# A nanobody against a Shewanella colwelliana protease

The surface covered by this nanobody is mostly loop, bordered by strands and short helical turns. It belongs to a protease from Shewanella colwelliana, possibly a single domain of it, and mixes aromatic side chains with charged ones.

Target sequence: MQRPTCQLAANSLGHLTFTLDNQTEQIWSLLTWQTPFDAWFSEFITIRHQQTNQKITYQGALAKRAAINADDYLTLPAHSRHVIQLDLSQVYNLSEGHYDVSLISLRLLPHNADLSQPSQEDNFIFVDCPSTQMNIVK

Starting nanobody: QVQLQESGGGLVQAGGSLRLSCVASGRTSNLKAMVWFRQAPGKERKFVAAIDERGTGYAESVKGRFTISRDNAKNTVHLQMNSLKPEDTAVYYCHSIDWVTGIQYWGKGTQVTVSS

Predicted structure:
Amino acid sequence: MQRPTCQLAANSLGHLTFTLDNQTEQIWSLLTWQTPFDAWFSEFITIRHQQTNQKITYQGALAKRAAINADDYLTLPAHSRHVIQLDLSQVYNLSEGHYDVSLISLRLLPHNADLSQPSQEDNFIFVDCPSTQMNIVK
Amino acid sequence: QVQLQESGGGLVQAGGSLRLSCVASGRTSNLKAMVWFRQAPGKERKFVAAIDERGTGYAESVKGRFTISRDNAKNTVHLQMNSLKPEDTAVYYCHSIDWVTGIQYWGKGTQVTVSS
């Protein structure tokens, strides 16, 4: 089954562009939690210094939330594109240097899934964004 | 179109309290989270707190001292700031994203100054 794809791109100021393409004929539902659509409620990005391999400390929220329900999903229509731009400096202290930036897997459900069911975790289809490099210049 | 307007900033002595408000107007139906950021002079704009229908979240530096809440109208968000420290001095910005279009909205900011 063809599934949505995503891409990451970062600039020298720590701005990350996340692109989610549904170029399939199917409607998909994205769980927005732990994605760029979900503000800084949780750590969904990992930033590592390329030379030292040290993880840069996340300074955003670690939210307490109720159980997932249908309102937590974003519909991705067939042949759609969603773009979110994030400023990583808002939750990471980034000095000049070379970094790898990765995103946790996106969790998607096909159109006919019952979004009200709390046990949907076993039915997620996972989509990985390829990691990207970020070269901070000050 | 969405407009965000902050209020409640001012000058306060260390240990004091302030309550910030952010009023959202316009086409707000696709706004989920409301977020407070702050920017100290010469620093990057930093995350402070966020609220949506499912919960709240706080930066570690403000946890236990700041409380974000939403009033009954759903179009106003508050940031109660207690036990203020000089390092809390910043312009505080209200922010949201239309999650269907990806358009980001920022208020003009409100100045908070904490004297020692």

All structures and binding effects were predicted by computer, not measured. Numbering runs sequentially along each chain, rather than by an antibody scheme.

Initially, the binder's framework residues Phe37, Lys46 and Phe47 met target Trp40 and the stretch from Ser89 to Asn93. CDR2 covered target Phe41, Arg65 and Asp72, while CDR3 reached Leu74 and Gln85. Each trial mutated the current lead, the best design up to that point.

## Trial 1: p.Val35Ile/p.Ala59Leu

The predicted binding call for p.Val35Ile/p.Ala59Leu was a large loss. Ile35 in CDR1 settled against target Ala39, which valine had only grazed. Leu59 in CDR2 still brushed target Gln59 but no longer Gly60. These small shifts did not explain the loss, and the starting design remained the lead.

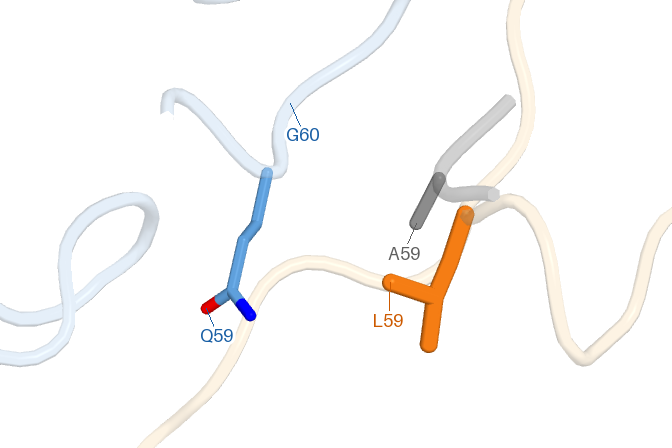
Binder p.Ala59Leu near target Gln59 and Gly60, with the old side chain gray, the new one orange and target residues blue. Throughout, dashed lines are the polar contacts of just the one model drawn; the text goes by what most predictions agree on, which may be fewer bonds.

## Trial 2: p.Glu53Asp/p.Arg54His

The p.Glu53Asp/p.Arg54His variant's predicted affinity rose above the starting design's. In CDR2, Arg54 had formed a salt bridge with target Asp72 and a hydrogen bond with Asn69. His54 instead hydrogen-bonded to Asp72 and nestled against target Trp33 and Arg65. A compact, largely neutral ring may suit this aromatic, mixed-charge site. Binder position 53 made no lasting contact either way, though its effect was not isolated. Both mutations were kept.

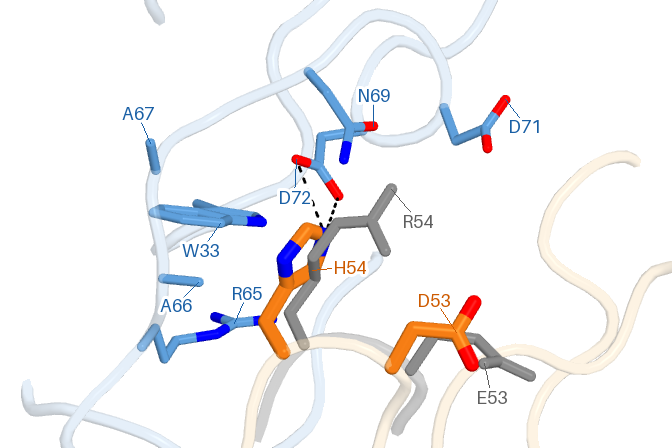
Binder p.Arg54His and p.Glu53Asp near target Trp33, Arg65, Asn69 and Asp72.

## Trial 3: p.Gly102Ser/p.Gln104Ala

Engineered into the current lead, p.Gly102Ser/p.Gln104Ala preserved modelled binding. In CDR3, Ser102 firmed up a marginal contact with target Ile84, while Ala104 gave up glutamine's hydrogen bond to the backbone of target Gln85. The effects may have cancelled, and neither mutation was kept.

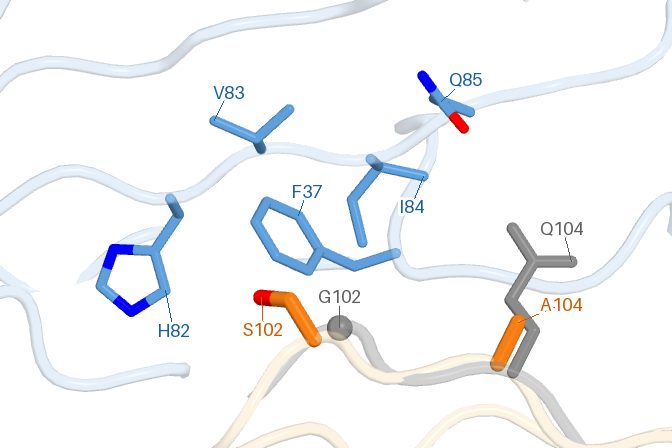
Binder p.Gly102Ser and p.Gln104Ala beside target Ile84 and Gln85.

## Trial 4: p.Ala50Ile/p.Thr56Ser

The p.Ala50Ile/p.Thr56Ser variant was predicted to bind worse. Both CDR2 positions retained their contacts, firm with target Phe41 at 50 and faint at 56, but binder Ala33 lost touch with that ring. The branched isoleucine may have crowded the site. The lead stood.

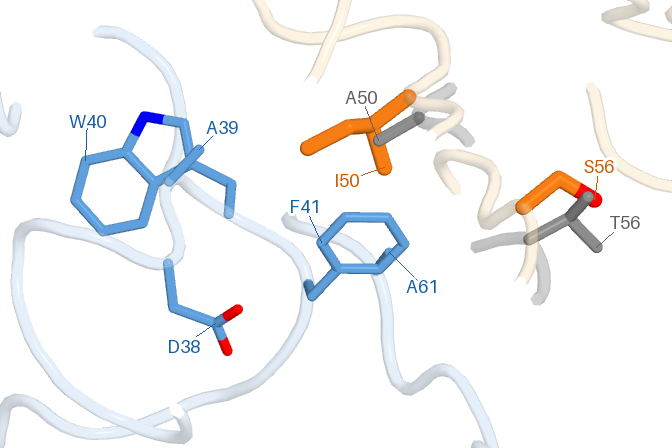
Binder p.Ala50Ile and p.Thr56Ser near target Trp40 and Phe41.

## Trial 5: p.Asp52Gln/p.Gly57Asp

For p.Asp52Gln/p.Gly57Asp, the computed call was a large loss. Neutral Gln52 still touched target Phe41 but forfeited the salt bridge to Arg65. Asp57 hydrogen-bonded to the backbone of target Leu62, where glycine had only skimmed the surface, and binder Phe47 left target Trp40. Either the missing bridge or the added bulk could have been responsible. The pair was discarded.

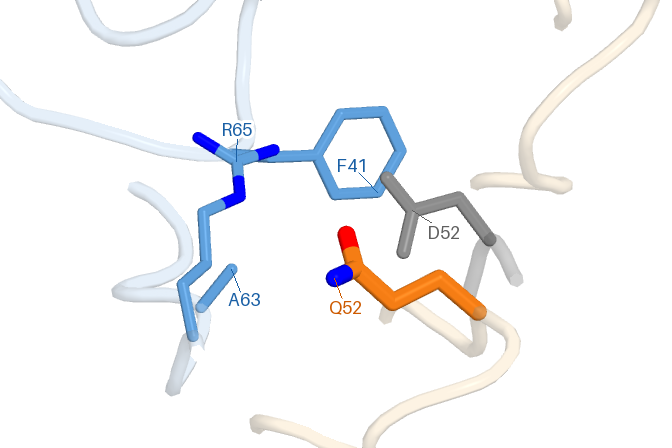
Binder p.Asp52Gln near target Phe41, Ala63 and Arg65.

## Trial 6: p.Ala33Asp/p.Ala50Thr

The p.Ala33Asp/p.Ala50Thr variant's predicted affinity sank far below the current lead's. Both binder alanines had rested against target Phe41, and the variant could not be placed reliably on the target. Burying a carboxylate and a hydroxyl against a nonpolar ring would plausibly be costly. Neither was retained.

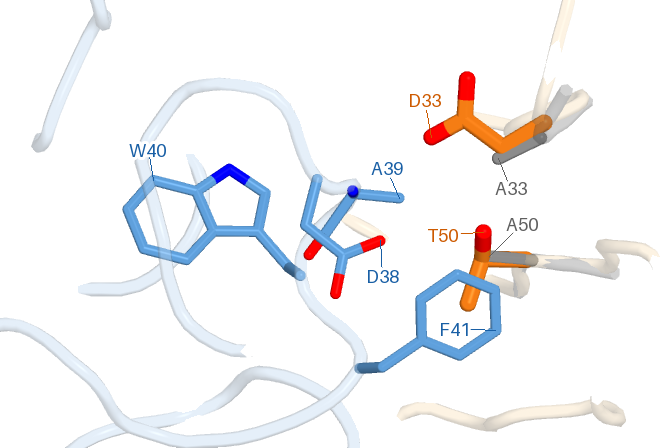
Binder p.Ala33Asp and p.Ala50Thr near target Asp38 and Phe41, with the variant laid onto the earlier design's pose.

## Trial 7: p.Gly57Trp/p.Gly102Ala

Introducing p.Gly57Trp/p.Gly102Ala greatly loosened modelled binding. Again, no trustworthy binding mode emerged. Gly57 had lain near target Phe41, Ala61 and Ala63, and Gly102 near Ile84. Since serine at 102 had appeared tolerable, the bulky tryptophan was the likelier cause. The lead was unchanged.

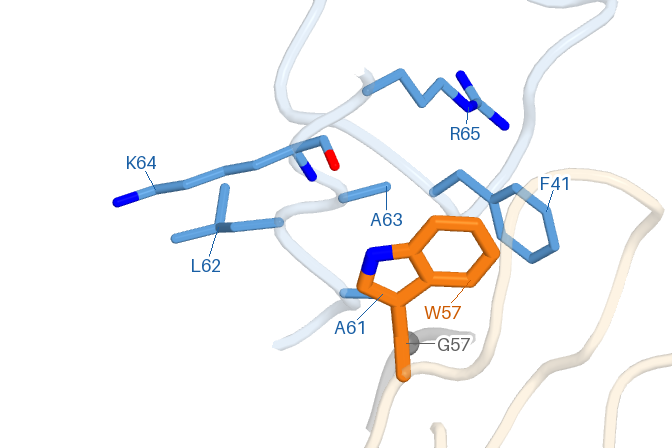
Binder p.Gly57Trp near target Phe41, Ala61 and Ala63.

## Trial 8: p.Asp52Leu

The p.Asp52Leu variant bound worse in the prediction. Leucine kept the contact with target Phe41 but lost the Arg65 salt bridge, and binder His54 drew back from target Trp33 and Asp72. This lone mutation suggested that the bridge outweighed any repulsion from nearby target Asp38. Aspartate stayed.

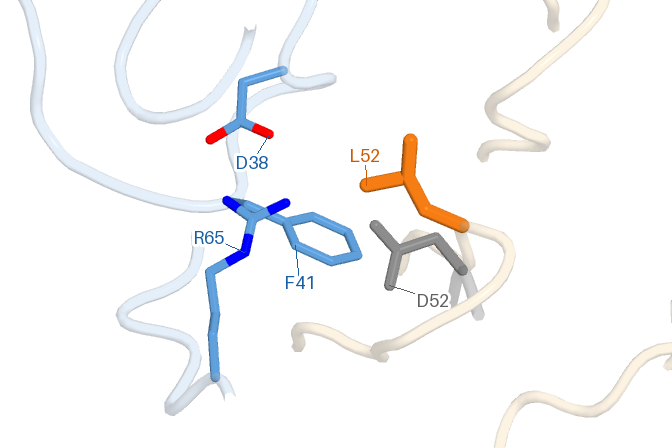
Binder p.Asp52Leu near target Asp38, Phe41 and Arg65.

## Trial 9: p.Gly55Ser/p.Gly57Ala

The predicted call for p.Gly55Ser/p.Gly57Ala was a loss. Both new side chains pressed on target Phe41, which the glycines had merely brushed, and Ser55 hydrogen-bonded to target Arg65. However, binder His54 lost its hold on target Trp33 and Asp72. Glycine may allow a CDR2 shape that seats the histidine, and both glycines stayed.

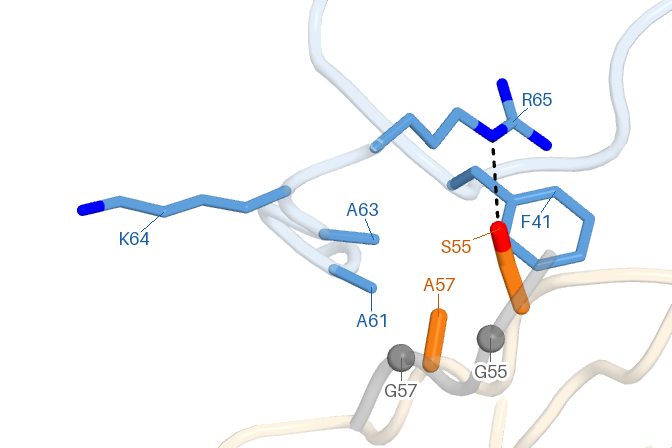
Binder p.Gly55Ser and p.Gly57Ala near target Phe41, Ala61 and Arg65.

## Trial 10: p.Trp99Arg

The p.Trp99Arg variant's computed affinity exceeded the current lead's. In CDR3, tryptophan had lain against target Thr32, Tyr73 and Leu74. Arginine instead hydrogen-bonded to the backbone of target Asp71, and binder His54 gained contact with target Ala66. Either removing a rigid ring or adding a donor at this acidic edge could have helped. The mutation was carried forward.

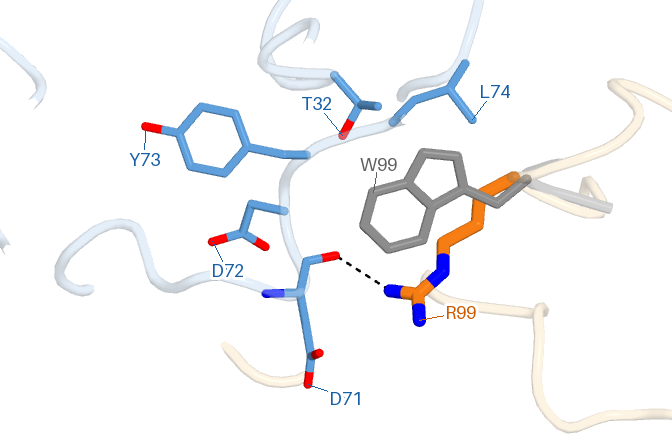
Binder p.Trp99Arg near target Thr32, Asp71, Tyr73 and Leu74.

## Trial 11: p.Lys32Arg

Engineered into the current lead, p.Lys32Arg left predicted binding about the same. In CDR1, lysine's salt bridge with target Asp72 gave way to a glancing contact with Asp71. That bridge was apparently dispensable while a positive charge remained nearby. Lysine stayed.

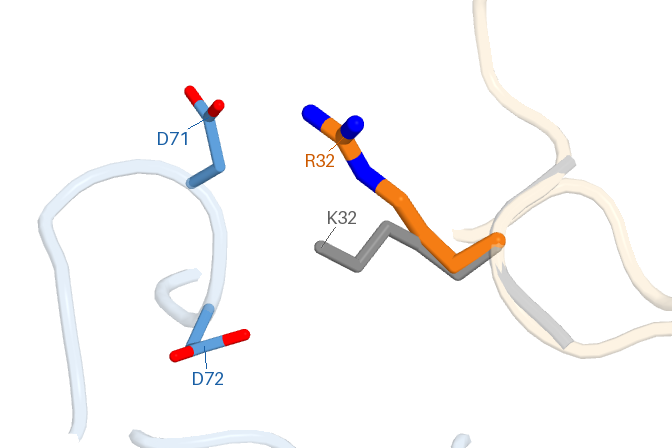
Binder p.Lys32Arg near target Asp71 and Asp72.

## Trial 12: p.His54Tyr/p.Arg99Trp

The p.His54Tyr/p.Arg99Trp variant was expected to bind far worse. Tyr54 hydrogen-bonded to target Asn69 rather than Asp72 and lost contact with Trp33, Arg65 and Ala66. Trp99 regained its old contacts at the expense of the bond to target Asp71. Undoing the previous gain probably contributed, and tyrosine may also have been too long. Both were rejected.

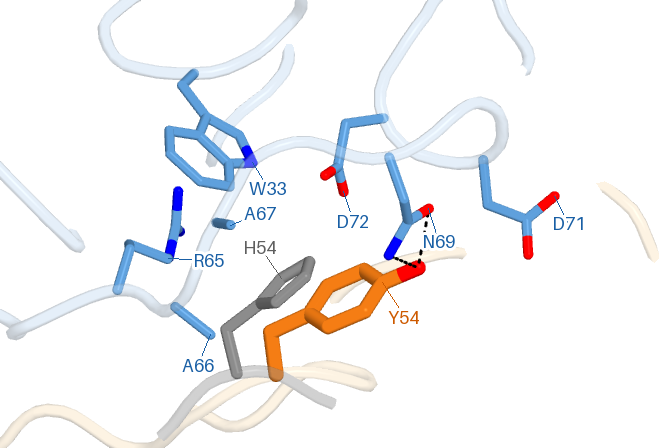
Binder p.His54Tyr near target Trp33, Arg65, Asn69 and Asp72.

## Trial 13: p.Ile51Pro/p.His54Asn

The modelled call for p.Ile51Pro/p.His54Asn was a large loss. Pro51, like isoleucine, hardly reached target Phe41, while Asn54 held none of histidine's contacts. Binder Asp52 also parted from target Arg65, and binder Arg99 from target Asp71. Proline may have distorted CDR2, or asparagine may have failed to anchor it. The lead stood.

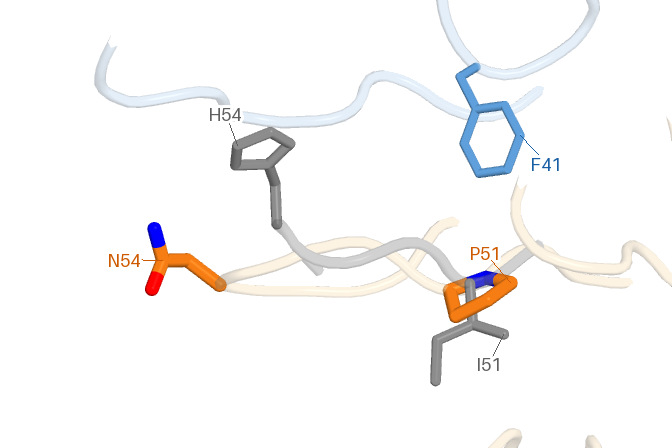
Binder p.His54Asn and p.Ile51Pro with target Phe41, the old binder laid onto the new pose.

## Trial 14: p.Ile97Met/p.Gly102Thr

The p.Ile97Met/p.Gly102Thr variant's predicted affinity rose above the current lead's. Both CDR3 positions had previously only grazed the target. Flexible Met97 now reached target Phe37 and Ile84, while Thr102 lay against target His82 and Ile84 and hydrogen-bonded to the Val83 backbone. Together they seemed to fill a loosely covered patch, outweighing contacts lost by binder Ala33 and His54. Both were kept.

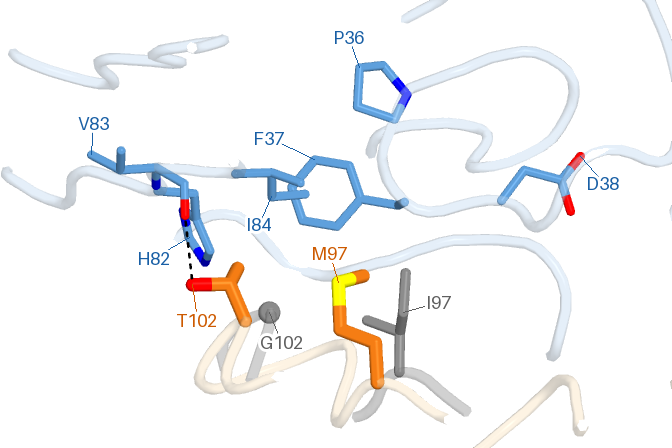
Binder p.Ile97Met and p.Gly102Thr near target Phe37, His82, Val83 and Ile84.

## Trial 15: p.Gly55Lys/p.Gly57Ala

Added to the current lead, p.Gly55Lys/p.Gly57Ala loosened computed binding. Lys55 formed a salt bridge with target Asp38, and both new side chains leaned on Phe41. Yet binder Asp52 lost target Arg65, and binder His54 lost target Trp33. As in trial 9, which shared Ala57, new contacts seemed to displace more useful ones. The pair was dropped.

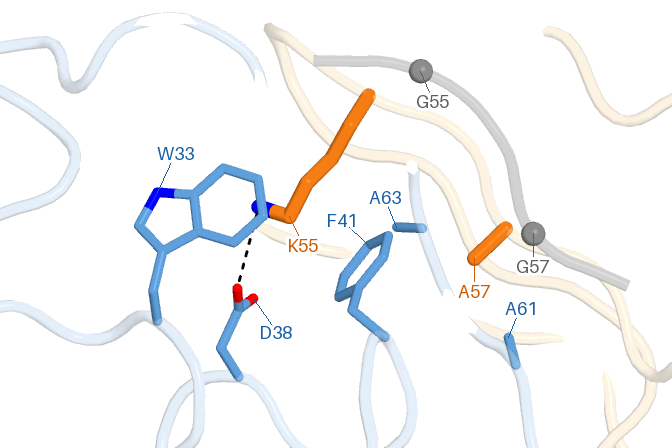
Binder p.Gly55Lys and p.Gly57Ala near target Trp33, Asp38 and Phe41.

## Trial 16: p.Tyr58Phe/p.Arg99Val

The p.Tyr58Phe/p.Arg99Val variant was predicted to bind about equally. Phe58 skimmed target Gly60 and Ala61, as tyrosine had. Arg99 had by now bonded to the backbones of target Asp71 and Tyr73, whereas valine made only faint contacts. This hinted that trial 10's gain owed more to removing tryptophan than to arginine's hydrogen bonds. The lead stood.

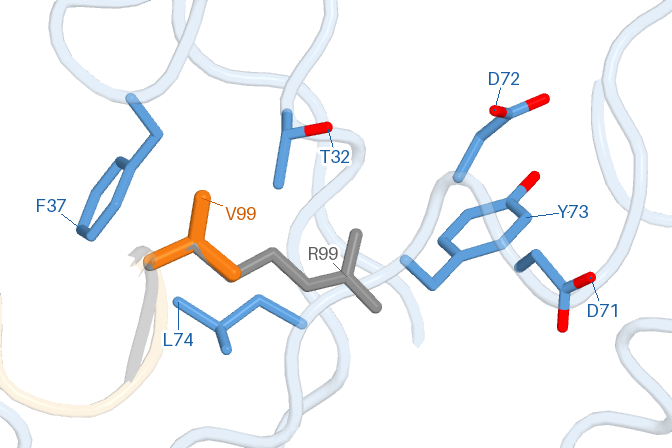
Binder p.Arg99Val near target Phe37, Asp71, Tyr73 and Leu74.

## What this target wants from a binder

The best design came from trial 14 and carried p.Glu53Asp/p.Arg54His/p.Ile97Met/p.Trp99Arg/p.Gly102Thr. It had a confidently modelled interface and was predicted to bind far better than the start.

Final nanobody: QVQLQESGGGLVQAGGSLRLSCVASGRTSNLKAMVWFRQAPGKERKFVAAIDDHGTGYAESVKGRFTISRDNAKNTVHLQMNSLKPEDTAVYYCHSMDRVTTIQYWGKGTQVTVSS

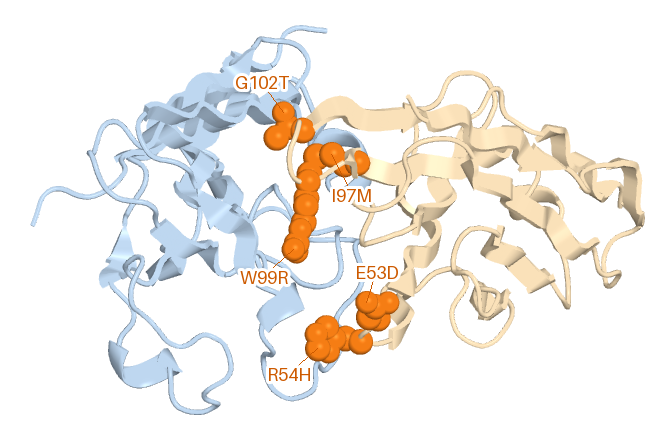
The whole final complex, with the target pale blue, the binder pale orange and side chains that differ from the start as orange spheres.

Binder Phe37, Lys46 and Phe47 provided a framework platform around target Trp40 and Gln90, although they were never varied. In CDR2, the predictions favored Asp52 opposite target Arg65, and His54 between target Trp33 and Asp72. Around target Phe41, they favored small residues: alanine at binder positions 33 and 50, and glycine at 55 and 57. In CDR3, they favored Met97 and Thr102 together over target Ile84, with arginine, or apparently valine, at 99.

The predictions argued against removing the charge at binder position 52, returning tryptophan to 99, or putting bulky or polar groups against target Phe41, though that last lesson rested on paired mutations. A new hydrogen bond or salt bridge was no assurance of a predicted gain when neighbouring contacts were lost.